The target is a bacterial Mop domain-containing protein.

Target sequence: MSKLVAKVSKINSLDNLNIVEFDFFGKTLKMMSLGLSSDIQIGTKVNLCVKPTNVAIAKNLSGEISLSNQLFATIENIENGELLSSILLKIENCYLESIITKDSSSKMNLKKNDNVLVLIKASNLSIEEVLND

Starting binder: HHFFRKTVGYQIEYLVDIVVKAKSKKTILALQQVFADQLDNLSYAYFADPKDQTKEKIKAQKKLRKVYEANRGKMTPEKIALMESFIEQVPNI

Modelled complex:
Amino acid sequence: MSKLVAKVSKINSLDNLNIVEFDFFGKTLKMMSLGLSSDIQIGTKVNLCVKPTNVAIAKNLSGEISLSNQLFATIENIENGELLSSILLKIENCYLESIITKDSSSKMNLKKNDNVLVLIKASNLSIEEVLND
Amino acid sequence: HHFFRKTVGYQIEYLVDIVVKAKSKKTILALQQVFADQLDNLSYAYFADPKDQTKEKIKAQKKLRKVYEANRGKMTPEKIALMESFIEQVPNI
Repeated sequence: MSKLVAKVSKINSLDNLNIVEFDFFGKTLKMMSLGLSSDIQIGTKVNLCVKPTNVAIAKNLSGEISLSNQLFATIENIENGELLSSILLKIENCYLESIITKDSSSKMNLKKNDNVLVLIKASNLSIEEVLND
Repeated sequence: HHFFRKTVGYQIEYLVDIVVKAKSKKTILALQQVFADQLDNLSYAYFADPKDQTKEKIKAQKKLRKVYEANRGKMTPEKIALMESFIEQVPNI
């Protein structure tokens, strides 16, 4: 289940481009959107989704990186195929899947229980649905 | 279904509106990419079968063409070319 439960905290709009900010366990997540449903307001609780091939993983990152969504995660499981690796990431009480090449997973020596940084571009984060308590 | 269709519909309308108003090719290309990323991500989230994901992208293509055609008269030849090229590729996102 690749969903992050979050609450809309800010909406920044310029010329029909929206940068929506969410509170996720005290961290700020950002989404780029061209339009927003009237259901989306500050305080709205949502499921956020991201395609697994757009979930990047970093270990021991130094310097700065432009991906707006940076979340610490623990590797819960790794499934290695011949060309691809599927990595299940635990972030707080939520889970995300990352799909990367097997070569990348091997080069980084990714293992269950590793602490890693999850990187998601703001244009690749989406509201899947609005949650009603 | 409802939130997905509503969201994609809003994004289509807003993309066309921004292209009408855009001052540069760079802006249009960037916003087309934002639309493509969101459509792909939402299609993946709502539909497990890749064939169904493609079917939804074809539906989005048809709606985008309808909205674009209604606004084509407000566009420069460069904007028309950029939109025609983009619309043709939507099912391949």

All structures and binding outcomes here are computational predictions, and none has been measured.

## Candidate 1: Y10→L/L31→A

The Y10→L/L31→A change seems to help predicted binding. On the binder's first helix, Y10 lies against target L36 and S37, while the smaller leucine keeps only S37. On the second helix, L31 merely grazes target L17 and L34, and alanine still brushes L34. Nearby, binder V34 gains contact with target S33 and L34. Less bulk may let the helices settle closer, though neither change can be credited alone. This candidate becomes the parent, the design that subsequent changes build on.

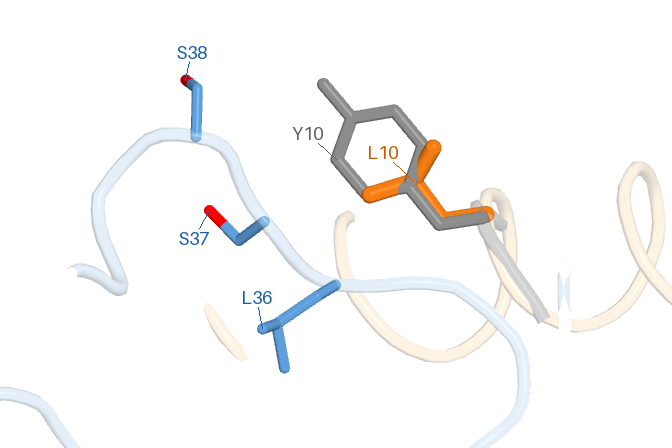
Y10→L, with the old side chain in gray, the new one in orange, and target L36, S37 and S38 in blue. Only one of the repeated predictions is pictured each time, with dashes for its possible hydrogen bonds; the text goes by what most predictions agree on, which may be fewer bonds.

## Candidate 2: Y44→K

With Y44→K, the binder is predicted to bind the target far less avidly. Y44, on the second helix, rests against target K51 and P52, whereas the lysine cannot be placed reliably. A plausible explanation is that it removes a broad ring surface and brings a positive charge near the target's own lysine. The parent stays.

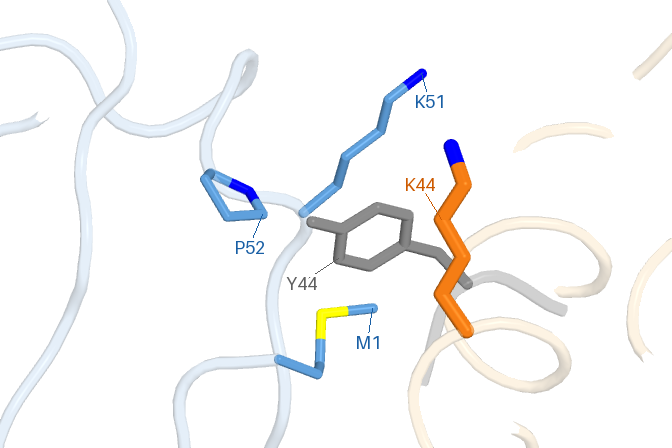
Y44→K beside target K51 and P52.

## Candidate 3: Y14→H

On this prediction, Y14→H would make binding little different. Y14, on the first helix, covers target N16, L34 and G35. Histidine keeps N16 and L34 and adds a hydrogen bond to the L34 backbone, while contact with target S37 passes from binder L10 to K6. The gains and losses appear to balance, and the parent keeps its tyrosine.

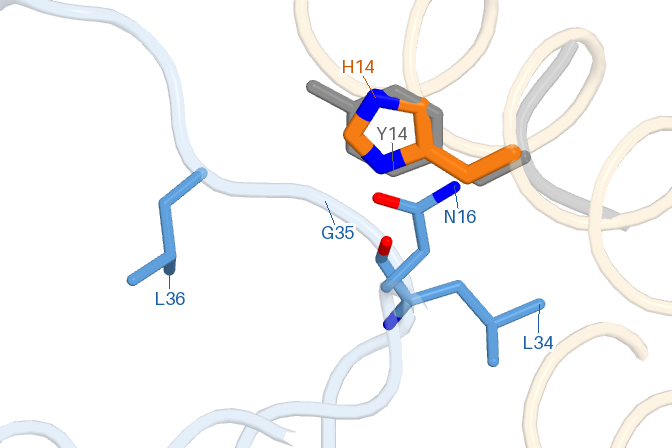
Y14→H with target N16, L34, G35 and L36.

## Candidate 4: N41→W/Y46→R

The N41→W/Y46→R change seems to hurt predicted binding badly. In the parent's second helix, N41 hydrogen bonds to target S126 and to the backbone of C49, K51 and N124. Binder Y46 leans on target E128 and bonds to its backbone. Neither replacement has a dependable modelled position. Tryptophan may be too large for the asparagine's polar niche, but either change could be responsible, and both are dropped.

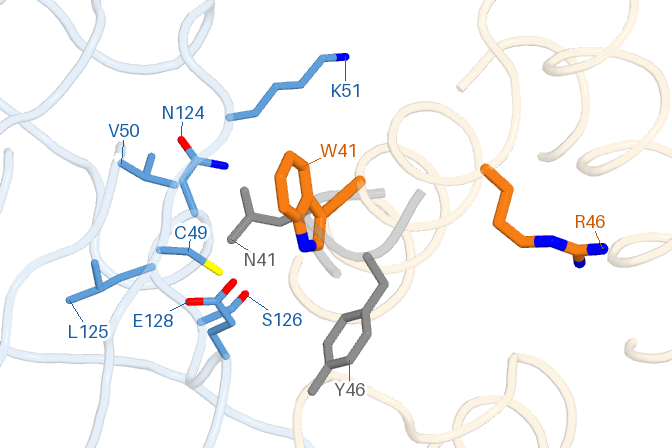
N41→W/Y46→R among target C49, K51, N124, S126 and E128.

## Candidate 5: Y14→F/D37→A

With Y14→F/D37→A, the binder is expected to bind much as before. Phenylalanine reaches the same target residues as tyrosine, suggesting that the hydroxyl adds little. On the second helix, alanine gives up D37's hydrogen bond to target S123. Binder Q38 also loses its bond to the S123 backbone, while binder Q11 gains one to target S33. The S123 bonds look replaceable here, but the parent is unchanged.

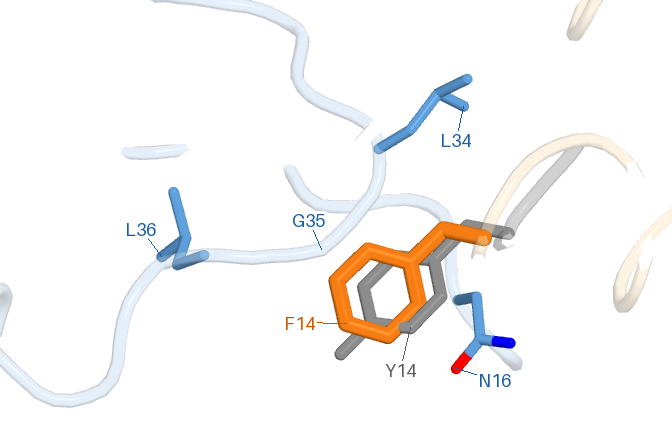
Y14→F with target N16, L34, G35 and L36.

## Candidate 6: Q11→W/A45→H

On this prediction, Q11→W/A45→H would leave binding about the same. Q11, on the first helix, only skims target S33 and L34. Tryptophan lies across L34 and G35 and hydrogen bonds to S33 and the G35 backbone. On the second helix, histidine keeps A45's contact with target C49 and trades E128 for V50 and K51, bonding to the V50 backbone.

Losses elsewhere may offset this: binder K6 gives up its salt bridge to target D39, and binder L15 and L42 leave target L34 and S126, respectively. Neither change is kept.

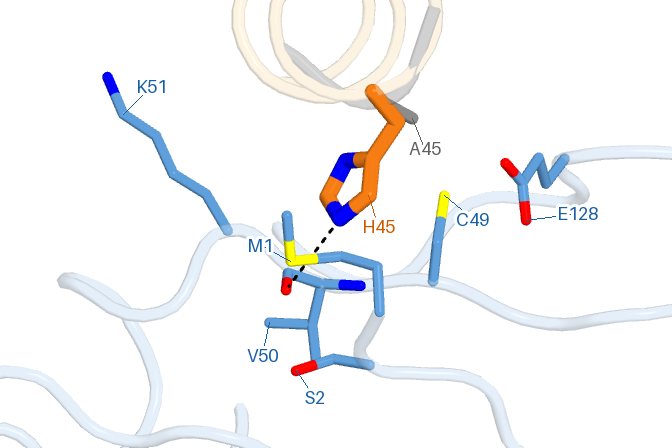
A45→H near target C49, V50, K51 and E128.

## Candidate 7: Y14→L/D40→S

The Y14→L/D40→S change seems to hurt in the model. Leucine holds on to target L34 but no longer reaches N16 or G35. On the second helix, D40 forms a salt bridge with target K51, which the short, neutral serine hardly meets. Either loss could account for the decline, and the parent stands.

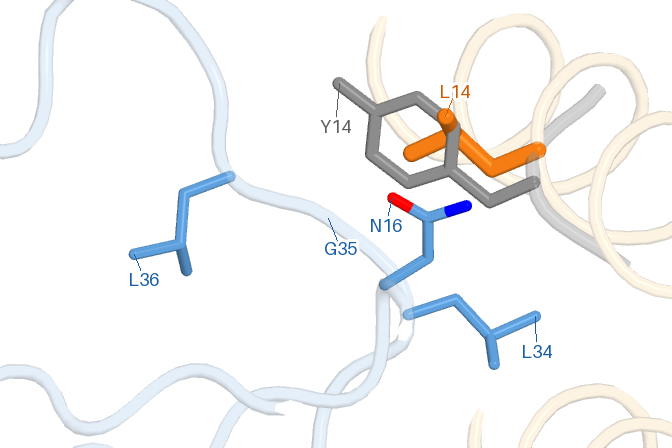
Y14→L with target N16, L34, G35 and L36.

## Candidate 8: Q11→I/V34→M

With Q11→I/V34→M, the modelled binder may well bind less avidly. Isoleucine, like the glutamine before it, makes only glancing contact. Methionine keeps binder V34's contacts with target M32, S33 and L34 and extends to L17. Binder Q38 gains hydrogen bonds, but binder L15 and F35 come away from target L34, and binder D37 loses its bond to target S123. The pair may disturb the fit around target L34, and it is set aside.

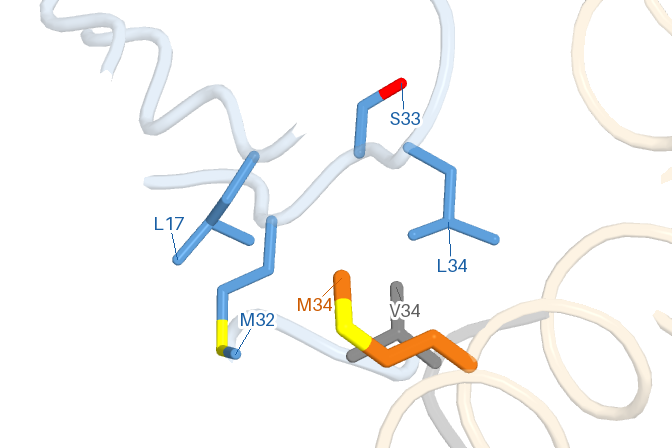
Binder V34→M against target L17, M32, S33 and L34.

## Candidate 9: L42→Y

On this prediction, L42→Y would make binding weaker. L42, on the second helix, touches target S126. Tyrosine does too, and also reaches I127 and hydrogen bonds to its backbone. Next door, however, binder N41 loses its bond to the target C49 backbone and its contact with V50. The larger ring may be gaining its contacts at a neighbor's expense, so leucine stays.

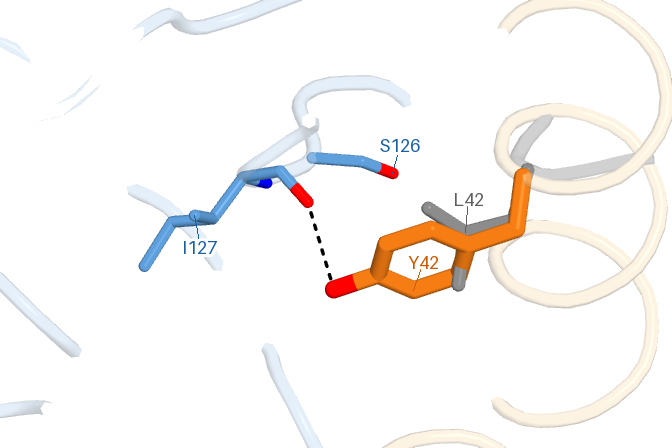
L42→Y alongside target S126 and I127.

## Candidate 10: Y14→D

The Y14→D change seems to help computed binding. Aspartate gives up the ring's coverage of target L34, stays against N16 and hydrogen bonds to the G35 backbone. Binder L10 now meets target G35 and binder Q38 meets target S33, although binder L15 and V34 lose target L34. A short carboxylate is a good acceptor for an exposed backbone NH, which may suit this loop better than a ring does. This candidate is the new parent.

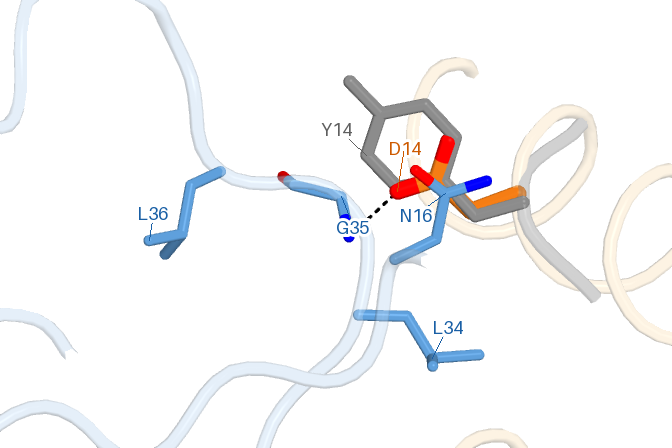
Y14→D with target N16, L34, G35 and L36.

## Candidate 11: K6→R/N41→M

With K6→R/N41→M, the binder is expected to bind far less avidly. On the first helix, arginine preserves K6's salt bridge to target D39 but not its hydrogen bond to S37. Methionine sits against target L125 and S126 without any of N41's hydrogen bonds. The binder also loses contacts with target S123 and V130. The missing asparagine network is the likelier cause, though the changes are not separated. Neither carries forward.

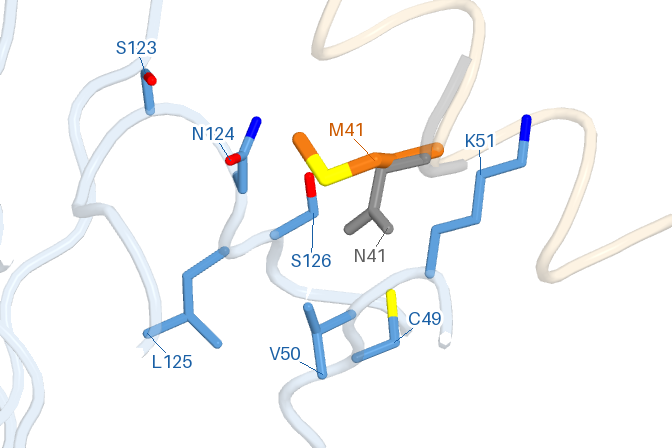
N41→M among target C49, K51, N124, L125 and S126.

## Candidate 12: L10→V/Q11→E

On this prediction, L10→V/Q11→E would weaken binding. Valine keeps L10's contact with target G35 and swaps S37 for L36. Glutamate stays against target L34 and adds a bond to its backbone. More of the first helix now touches that leucine, but binder D14 and D17 let go of target N16, and binder K6 loses its bond to target S37. The helix may have shifted away from useful polar partners. The parent is retained.

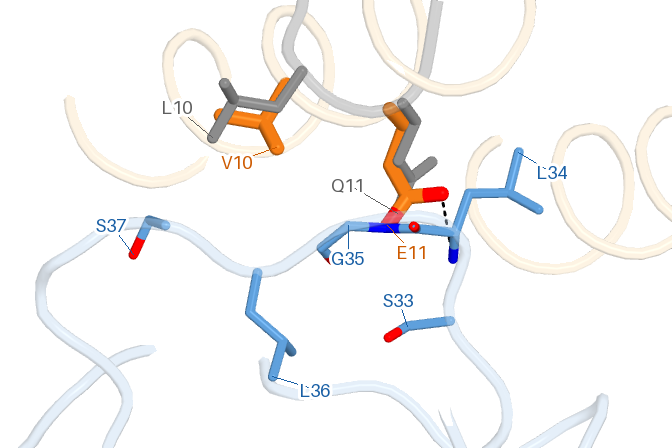
L10→V/Q11→E along target S33 through S37.

## Candidate 13: F35→V/N41→Q

The F35→V/N41→Q change seems to hurt predicted binding. On the second helix, valine touches target L34 as F35 does. Glutamine keeps N41's bonds to target S126 and the N124 backbone but misses the backbone of C49 and K51, and binder D37 parts from target S123. An amide on a longer side chain may fit this niche less well, though the valine could contribute. Both changes are discarded.

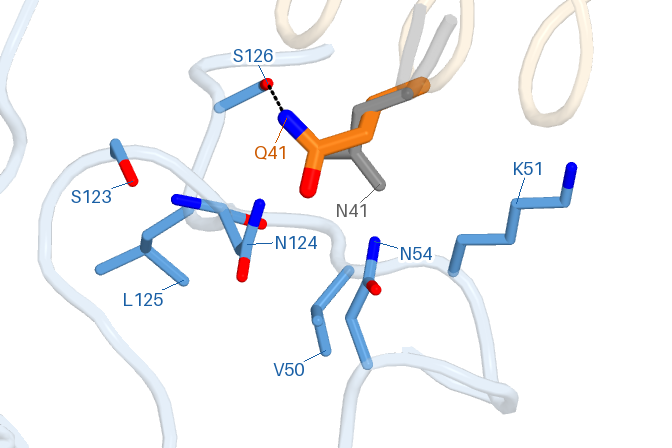
N41→Q near target V50, K51, N124 and S126.

## Candidate 14: D17→E/Q38→Y

With D17→E/Q38→Y, the binder may well bind less avidly, according to the prediction. D17, on the first helix, hydrogen bonds to target N16, which glutamate only brushes. Q38, on the second, bonds to target S126 and the backbone of M32, S123 and L125, whereas tyrosine simply rests on S126. Binder D37 and L42 lose their target contacts too. Both changes remove hydrogen bonds, so either may matter, and neither is kept.

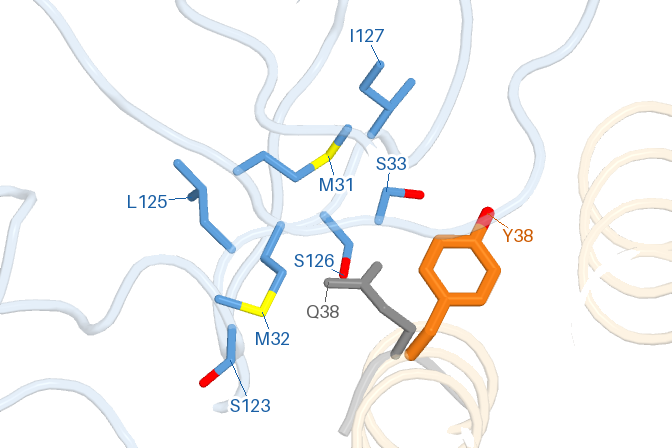
Q38→Y among target M32, S33, S123, L125 and S126.

## Candidate 15: F3→G

On this prediction, F3→G would make binding weaker. Near the start of the first helix, F3 lies along the target strand from I127 to V130, and glycine makes no lasting contact in its place. Binder K6 also loses target S37 and D39, and binder Y46 no longer leans on target E128. The ring probably anchors this end of the interface, and glycine may loosen the helix as well. F3 remains.

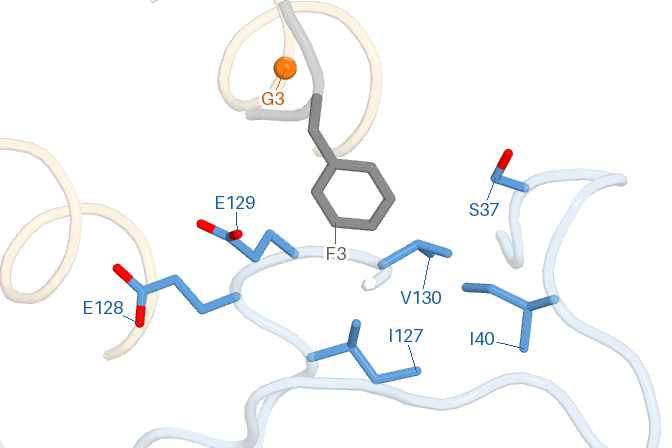
F3→G with target S37, I40 and I127 through V130.

## Candidate 16: Q11→I

The Q11→I change seems to help modelled binding. Both side chains touch target L34, but isoleucine offers it a more hydrophobic partner. Binder V34 regains contact with that leucine and binder Q38 bonds to its backbone, while binder K6 loses its bond to target S37 and binder D37 leaves target S123. The result casts suspicion on V34→M in candidate 8, although that design also had tyrosine at position 14. This candidate becomes the parent.

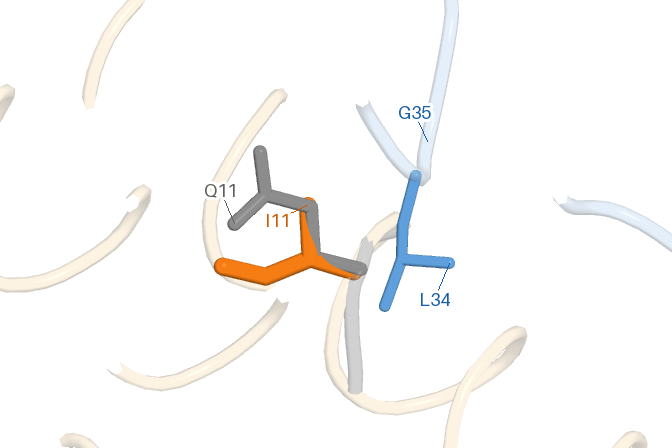
Q11→I next to target L34 and G35.

## Candidate 17: L10→N/D14→T

With L10→N/D14→T, the binder is predicted to bind much less avidly. L10 sits against target G35 and S37, while the polar asparagine only skims L36 and S37. Threonine touches target L34 and G35 but lacks D14's contact with N16 and its bond to the G35 backbone. Both changes plausibly loosen the hold on the same loop, and the parent stays.

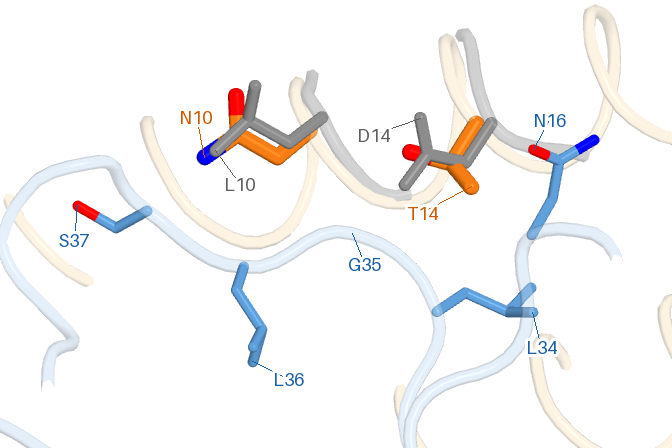
L10→N/D14→T with target N16 and L34 through S37.

## Candidate 18: D14→H

On this prediction, D14→H would make binding far weaker. Histidine touches target N16 and L34 and bonds to the backbone of L34 instead of G35. Binder L10 loses target G35 and binder V34 loses target L17, though binder N41 and L42 gain contacts. The direction makes sense, since histidine roughly matches tyrosine in candidate 3 and aspartate beats tyrosine in candidate 10, but the contacts do not explain the size of the drop. D14 is kept.

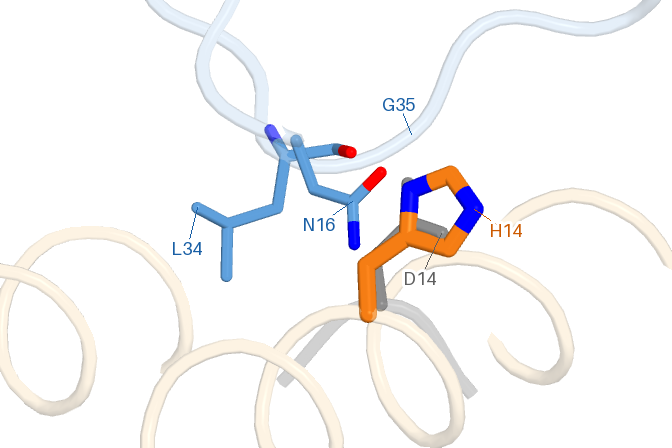
D14→H with target N16, L34 and G35.

## Candidate 19: N41→D

The N41→D change seems to hurt predicted binding severely. In this parent, N41 hydrogen bonds to target S126 and the N124 backbone. Aspartate keeps only the S126 bond, and binder V34 slips off target L34. The two side chains are nearly the same shape, which points to chemistry: aspartate cannot donate a hydrogen bond to a backbone carbonyl, and its charge may be costly to bury. The parent keeps N41.

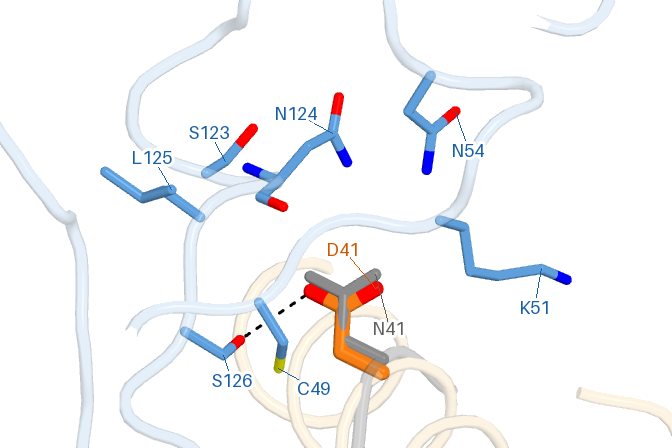
N41→D among target C49, K51, N124 and S126.

## What the target asks of a binder

The best design overall is candidate 16, which carries Y10→L/Q11→I/Y14→D/L31→A. It is predicted to bind far better than the starting binder, and its interface is modelled with confidence.

Its sequence: HHFFRKTVGLIIEDLVDIVVKAKSKKTILAAQQVFADQLDNLSYAYFADPKDQTKEKIKAQKKLRKVYEANRGKMTPEKIALMESFIEQVPNI

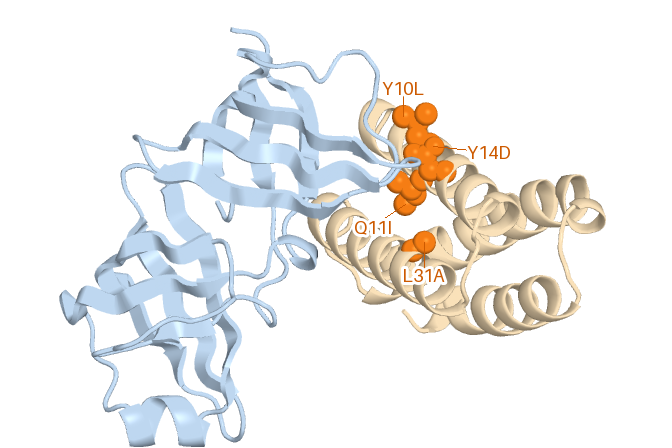
The whole final complex, with the target in pale blue, the binder in pale orange and the side chains that differ from the start as orange spheres.

On the binder's second helix, the predictions favor asparagine at 41, bonded to target S126 and the N124 backbone. Every candidate that replaces it fares worse, even with the similarly shaped aspartate. They also favor tyrosine at 44, against target K51 and P52. Paired changes give less direct support for valine at 34, glutamine at 38, an aspartate at 40 facing target K51, and a tyrosine at 46 on target E128.

On the first helix, the predictions favor an aromatic anchor at 3 against target I127 to V130, a hydrophobic isoleucine at 11 on target L34, and an aspartate at 14 bonded to the target G35 backbone. Leucine at 10 is favored together with alanine at 31 on the other helix.

The predictions argue against removing the rings at binder positions 3 and 44, altering the amide at 41, or crowding it with a larger residue at 42. Extra contacts alone are a poor guide on this surface, because larger side chains often gain them while their neighbors lose others.